# A nanobody against a tetratricopeptide repeat protein

The starting design is a 126-residue nanobody that lies across the helices of a tetratricopeptide repeat protein from Enterobacteriaceae. All structures and binding outcomes here are predicted, and none is measured.

Target (possibly a single domain): YGQGVTQSYRQAKDWFEKAAEKGHVDAQYNLGVIYEHGEGVSQNYQQAKAWYEKAASQNDAQAQFELGVMNELGQGESIDLKQ

Starting nanobody: EVQLQASGGGLVQAGGSLRLSCAASGRTSSKGTTAWFRQAPGKEREFVTAIRLRDGSTSYTDSVKGRFTISRDNAKNTVYLEMNSLKPEDTAVYYCATHLLAGFGSVEDEDAYFYWGQGTQVTVSS

In silico complex, binder last:
Amino acid sequence: YGQGVTQSYRQAKDWFEKAAEKGHVDAQYNLGVIYEHGEGVSQNYQQAKAWYEKAASQNDAQAQFELGVMNELGQGESIDLKQ
Amino acid sequence: EVQLQASGGGLVQAGGSLRLSCAASGRTSSKGTTAWFRQAPGKEREFVTAIRLRDGSTSYTDSVKGRFTISRDNAKNTVYLEMNSLKPEDTAVYYCATHLLAGFGSVEDEDAYFYWGQGTQVTVSS
Repeated sequence: YGQGVTQSYRQAKDWFEKAAEKGHVDAQYNLGVIYEHGEGVSQNYQQAKAWYEKAASQNDAQAQFELGVMNELGQGESIDLKQ
Repeated sequence: EVQLQASGGGLVQAGGSLRLSCAASGRTSSKGTTAWFRQAPGKEREFVTAIRLRDGSTSYTDSVKGRFTISRDNAKNTVYLEMNSLKPEDTAVYYCATHLLAGFGSVEDEDAYFYWGQGTQVTVSS
């Protein structure tokens, strides 16, 4: 049960990375979610935002929404931009 | 981030019907999956049904096929479970759960779901 979930997320992340590098928008969105929530990786808002930006640049409405929320909350900003 | 509120449980006679609701608030997603799981006293929690929010495709465990119907109202961020022809063996606490990933994994794997609602009790008397 719980052990299988951790391995499943790690395998899914590797698969999503390969697809996202080829421009697959759902994979780019999924990496955003994985890094935002820290599922199978350490949480990293900067990485999440970077992947959401790639998906949003392909007109992914959900990624555009998530970027809006992250910008409103100040998540994934560099230390120089954080207010 | 996402909060789920399950409601609609109660006491019903065998053969009766109930409708459960799972209302989501916060940072919801139209790409994820929402599922219902149930846990009877002394038993492990088990998969009941799921709906993929983007395209509405559904999955059901065999014991509820033809009796239960899952549906969504994305405008209200709410998923419904209509339960008909209820049997005493359907007695359980029903939990809704969701994850946000597009096209991810088996819908039956409870460990894949990020967010869980509080349970709602369904009791079916003979």

Numbering is sequential along each chain. In CDR1, Arg27 forms salt bridges with target Glu36 and Glu66, and Lys31 with target Asp26 and Asp60. CDR2 adds a bridge from Arg54 to target Asp26, while CDR3 covers a largely hydrophobic patch around target Tyr9, Phe16 and Val33. Each mutant is built on and compared with the parent, the best design so far.

## The CDR3 face

Binder Asp111 rests against target Val5, and Phe114 against target Tyr9, Val33 and Glu39. Which way does p.Asp111Ser+p.Phe114Tyr shift affinity? Sharply upward, by prediction, and this mutant becomes the parent. Ser111 hydrogen-bonds to target Ser8 through a backbone contact. Tyr114 packs against target Val5, Tyr9 and Glu39 and bonds to the backbone of Gly40. Shedding a charge beside valine and adding a hydroxyl beside a loop could both help.

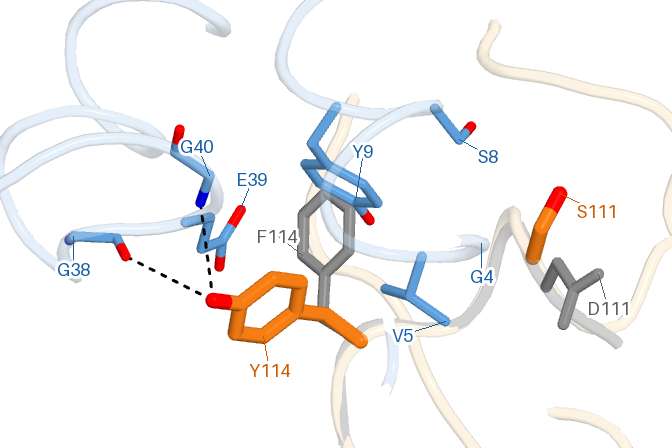
The p.Asp111Ser+p.Phe114Tyr swaps near target Val5, Ser8, Tyr9 and Gly40, with old side chains gray, new ones orange and target residues blue. The close-ups each come from a single predicted structure, whose polar contacts are dashed; the text goes by what most predictions agree on, which may be fewer bonds.

Binder Phe104 sits on target Tyr9, Ala12 and Phe16, and Tyr114 reaches the target's Gly40 loop. How does p.Phe104Ile+p.Tyr114Met fare? Far worse in the model. Ile104 only grazes target Phe16, and Met114 only brushes Tyr9, Val33 and Glu39. These side chains probably cover the surface less well than the rings did.

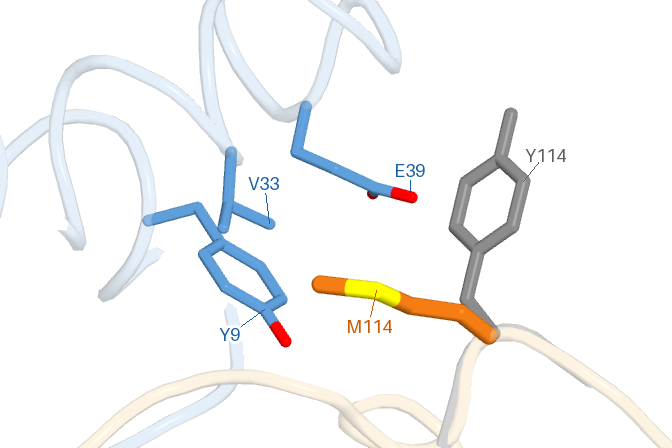
The p.Tyr114Met swap beside target Tyr9, Val33 and Glu39.

Binder Leu100 lies against target Val33 and His37, while Tyr114 bonds to target Gly40. What happens with p.Leu100Arg+p.Tyr114Trp? Predicted binding falls steeply. Arg100 gains salt bridges to target Glu36 and Glu66, and Trp114 bonds to target Tyr9. However, the Gly40 bond disappears and binder Leu101 leaves target Phe16, so the new polar contacts may come at the expense of fit.

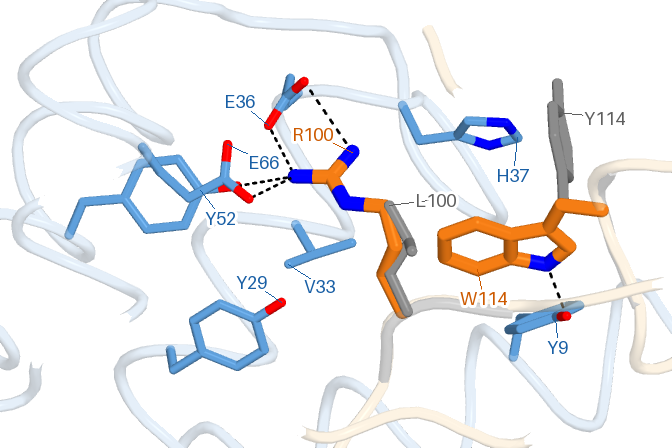
The p.Leu100Arg+p.Tyr114Trp swaps among target Tyr9, Val33, Glu36 and Glu66.

Next to Leu100 on target Val33 and His37, binder Leu101 nestles among target Tyr9, Phe16, Asn30, Val33 and Ile34. Does p.Leu100Met+p.Leu101Trp bind more tightly? No, computed binding is much weaker. Met100 gives up target His37, and Trp101 trades target Phe16 for Glu39 and a bond to Tyr9. Binder residues 111 and 114 also lose hydrogen bonds, suggesting that the added bulk displaces the loop.

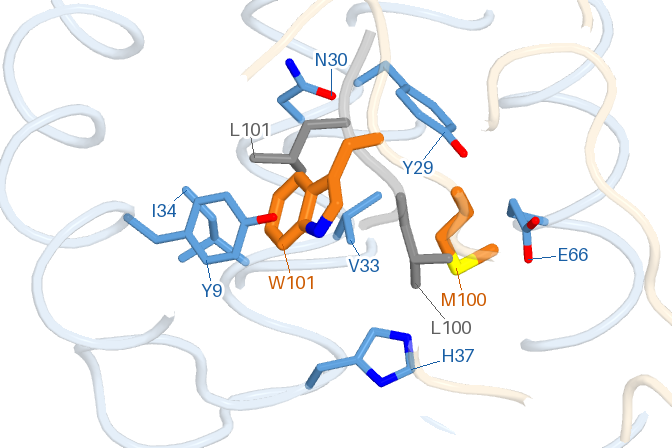
The p.Leu100Met+p.Leu101Trp swaps near target Tyr9, Asn30, Val33 and His37.

Binder Leu101 fills that same hollow, and Ser111 bonds to target Ser8. Any benefit from p.Leu101Phe+p.Ser111Thr? None; a large loss is predicted. Phe101 no longer meets target Tyr9, Thr111 exchanges the Ser8 bond for contact with target Val5, and binder Tyr114 lets go of target Gly40. Either larger side chain could be shifting CDR3.

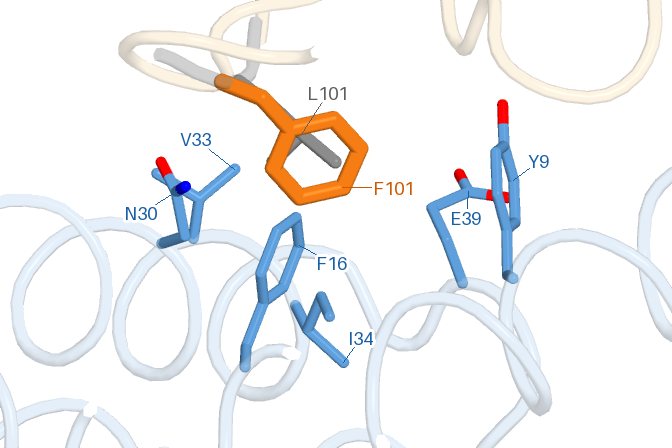
The p.Leu101Phe swap amid target Tyr9, Phe16, Val33 and Ile34.

## CDR1 and the far end of CDR3

Binder Ser29 hydrogen-bonds to target Tyr29, while Tyr115 both packs against and bonds to target Glu39. Where does p.Ser29Glu+p.Tyr115His send affinity? Far downward, by prediction. The model cannot place this mutant reliably, so its contacts are unknown. A glutamate may be unwelcome near target Glu66.

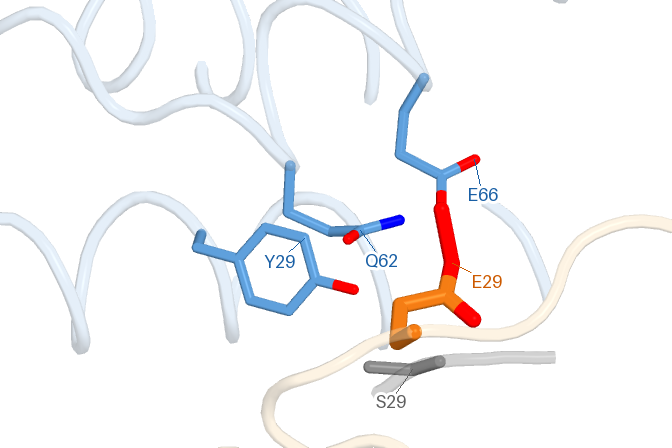
The p.Ser29Glu swap near target Tyr29, Gln62 and Glu66.

With binder Leu101 in the hydrophobic hollow and Tyr115 on target Glu39, how does p.Leu101Met+p.Tyr115Phe compare? It is predicted to fare much worse, with no dependable binding position. Both swaps look conservative, but methionine lacks leucine's branched shape and phenylalanine lacks the hydroxyl. Either could matter.

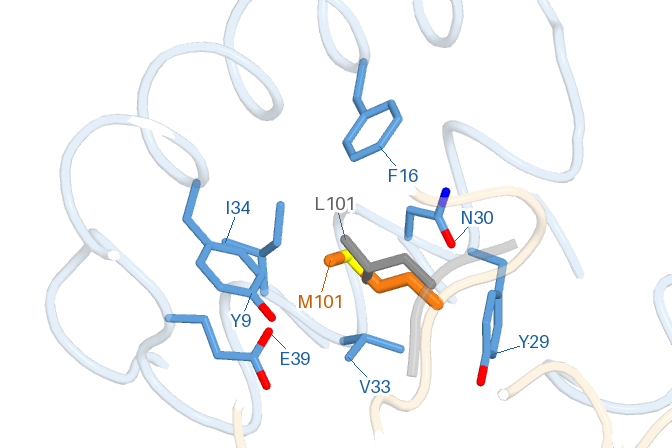
The p.Leu101Met swap near target Tyr9, Phe16 and Val33.

Binder Arg27 bridges target Glu36 and Glu66 and touches Val69, while Tyr115 holds target Glu39. What does p.Arg27His+p.Tyr115Lys do? Modelled binding drops heavily, and the placement is uncertain. Histidine, shorter and mostly neutral, is probably a poor substitute between these carboxylates, though the lysine may also contribute.

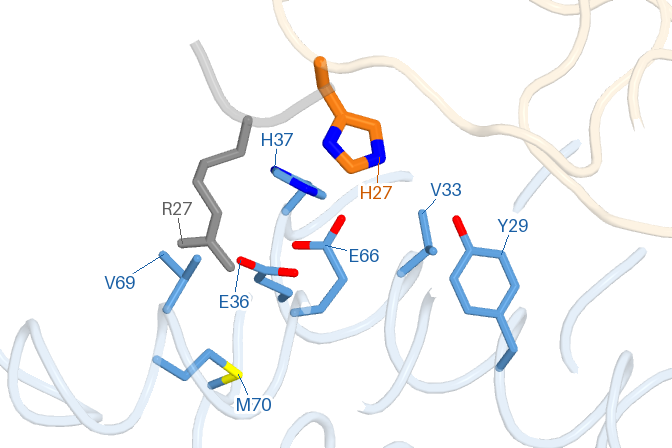
The p.Arg27His swap near target Glu36, Glu66 and Val69.

Binder Ser30 bonds to target Gln62, and Tyr114 lies on target Val5, Tyr9 and Glu39. Is p.Ser30Tyr+p.Tyr114Glu a tighter binder? No, it is expected to be far weaker, and no trustworthy arrangement emerges. Crowding at position 30 and repulsion between Glu114 and target Glu39 are both plausible.

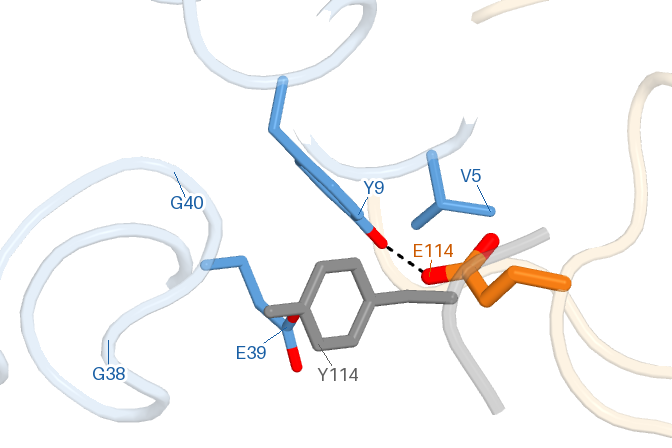
The p.Tyr114Glu swap near target Val5, Tyr9 and Glu39.

## CDR2 and the loops around it

Binder Arg54 pairs with target Asp26, while Tyr113 just skims target Val5. Is anything gained from p.Arg54Leu+p.Tyr113Trp? No, the model sees a serious liability. Neither new residue keeps a stable target contact, and binder Ala112 and Tyr114 lose their bonds to target Tyr9 and Gly40. That disturbance of CDR3 may matter more than the missing salt bridge.

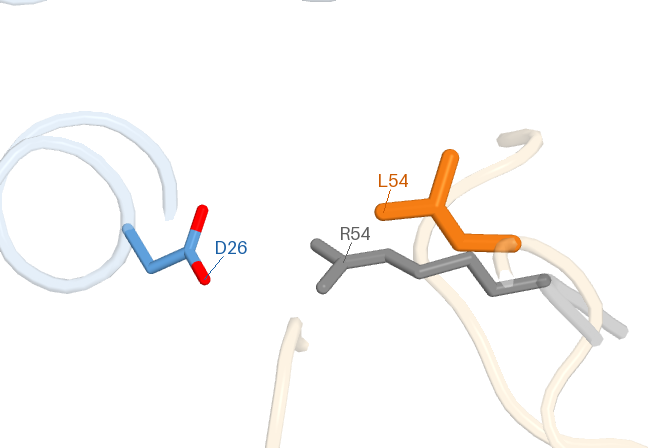
The p.Arg54Leu swap beside target Asp26.

Binder Ser111 and Tyr114 bond to target Ser8 and Gly40, respectively. In which direction does p.Ser111Ala+p.Tyr114Pro move affinity? Neither; it is predicted to stay about level, and the parent is kept. Ala111 lightly touches the target's first helix, and Pro114 packs against target Tyr9. The contacts do not explain this tolerance, though proline might compensate by stiffening the loop. Evidently neither hydrogen bond is indispensable.

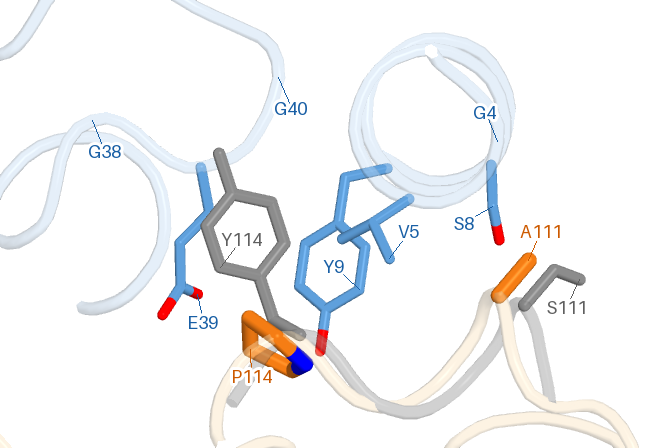
The p.Ser111Ala+p.Tyr114Pro swaps near target Val5, Ser8, Tyr9 and Gly40.

Binder Leu100 covers target Val33 and His37, and Tyr114 spans target Val5 to Gly40. How does p.Leu100Val+p.Tyr114His perform? Much worse, by prediction. His114 bonds to target Tyr9 and Glu39, but Val100 misses target His37 and binder Leu101 slips off target Phe16. Every replacement for Leu100 gives up its His37 packing, which hints that leucine's shape matters.

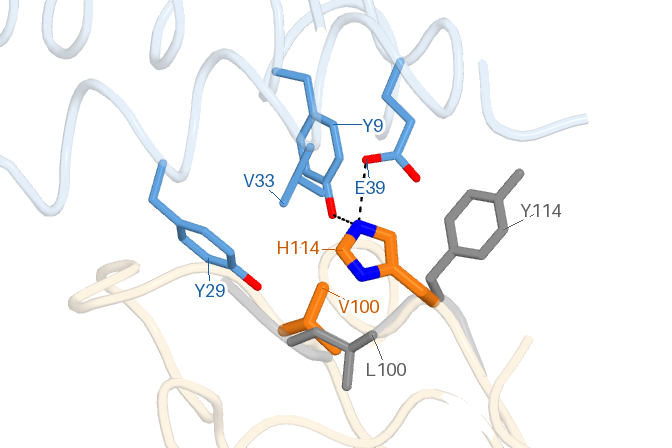
The p.Leu100Val+p.Tyr114His swaps near target Tyr9, Tyr29, Val33 and Glu39.

Binder Phe104 contacts target Tyr9, Ala12 and Phe16, and Tyr114 contacts target Val5, Tyr9 and Glu39. What follows from p.Phe104Tyr+p.Tyr114Thr? A large computed decrease in binding. Tyr104 bonds to target Ser8 but leaves Ala12 and Phe16, while Thr114 touches target Val5 and bonds to Tyr9. Polar contacts seem a poor exchange for the lost packing.

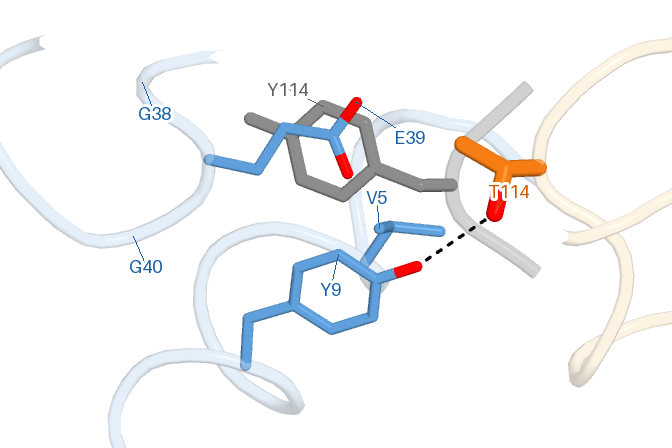
The p.Tyr114Thr swap near target Val5, Tyr9 and Glu39.

Binder Phe104 occupies its patch by target Phe16, and the backbone of Ala112 bonds to target Tyr9. Does p.Phe104Tyr+p.Ala112Asp tighten binding? No, the prediction is weaker. This time both positions keep their contacts, although the bonds to target Ser8 and Gly40 vanish. Contacts alone do not settle the cause; a hydroxyl or charge near a hydrophobic surface may be costly.

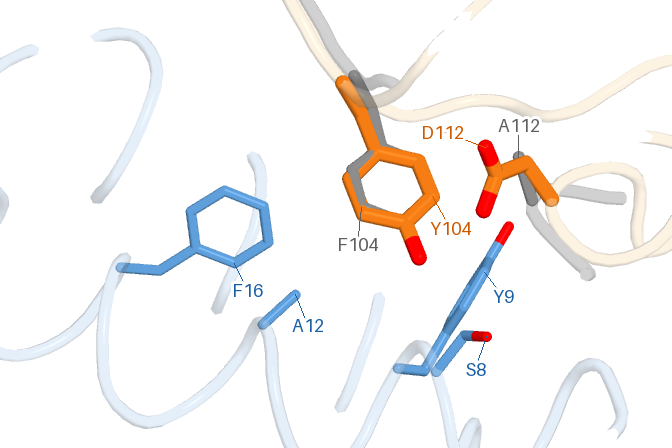
The p.Phe104Tyr+p.Ala112Asp swaps near target Ser8, Tyr9, Ala12 and Phe16.

The binder's Ser29 bonds to the target's Tyr29, and binder Tyr115 to target Glu39. Any advantage in p.Ser29Tyr+p.Tyr115Lys? None; a heavy loss is predicted, with no reliable placement. Every mutant lacking Tyr115 behaves this way, which suggests that it matters, although each carries another swap.

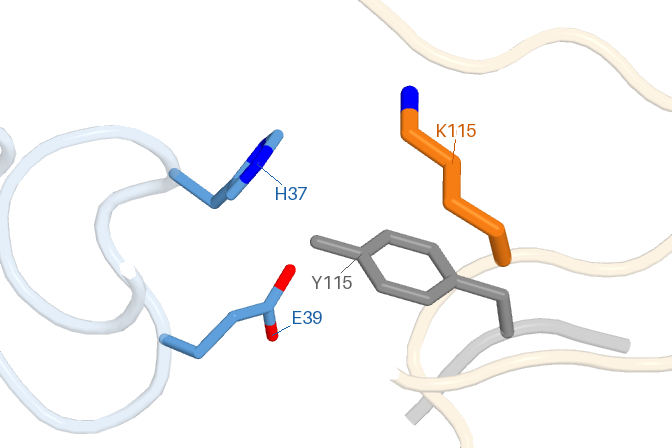
The p.Tyr115Lys swap beside target His37 and Glu39.

Binder Arg54 bridges to target Asp26, whereas Gly103 has no lasting target contact. How does p.Arg54Gly+p.Gly103Asn shift affinity? Upward, by prediction, and both swaps are carried forward. Gly54 makes no stable contact, but Asn103 now hydrogen-bonds to target Asp26. In the framework, Glu1 gains a bond to target His37 and Arg45 meets target Tyr1. Asparagine may take over as the aspartate's partner, though neither swap is tested alone.

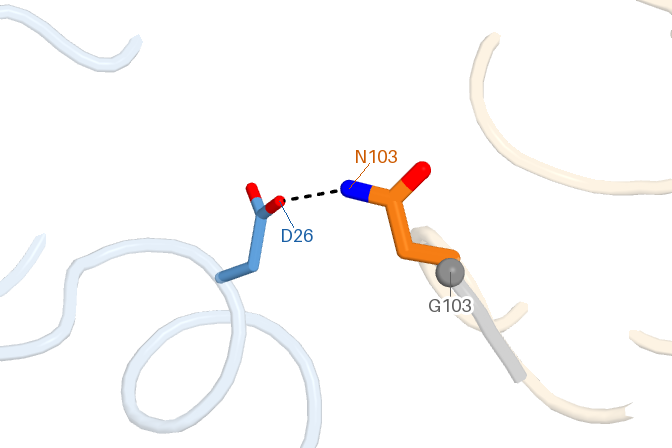
The p.Gly103Asn swap beside target Asp26.

## The whole interface

The best design is p.Arg54Gly+p.Gly103Asn+p.Asp111Ser+p.Phe114Tyr. It is predicted to bind far better than the start, and its interface is modelled with confidence.

Final nanobody: EVQLQASGGGLVQAGGSLRLSCAASGRTSSKGTTAWFRQAPGKEREFVTAIRLGDGSTSYTDSVKGRFTISRDNAKNTVYLEMNSLKPEDTAVYYCATHLLANFGSVEDESAYYYWGQGTQVTVSS

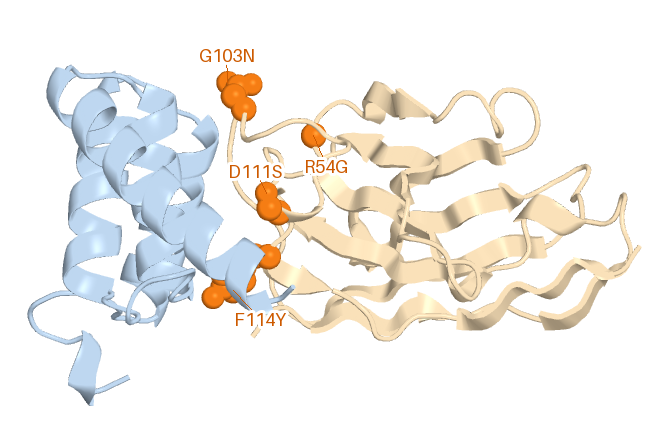
The final complex, with the target pale blue, the binder pale orange and the side chains that differ from the start as orange spheres.

Since all swaps come in pairs, preferences at single positions are inferences. The predictions favor a hydrophobic CDR3 core: Leu100 on target Val33 and His37, Leu101 between Tyr9, Phe16 and Val33, and Phe104 over Tyr9, Ala12 and Phe16. Further along, they favor small uncharged residues at binder positions 111 and 112, and Tyr115 against target Glu39. Tyrosine suits position 114, though proline does about as well alongside Ala111.

On the acidic side of the target, the favored design keeps Arg27 and Lys31 for salt bridges, with small serines at 29 and 30. It offers target Asp26 a hydrogen bond from Asn103, with glycine at 54. The predictions argue against reshaping the core leucines, crowding CDR1, placing new negative charge near the target's carboxylates, or trading snug packing for extra polar contacts.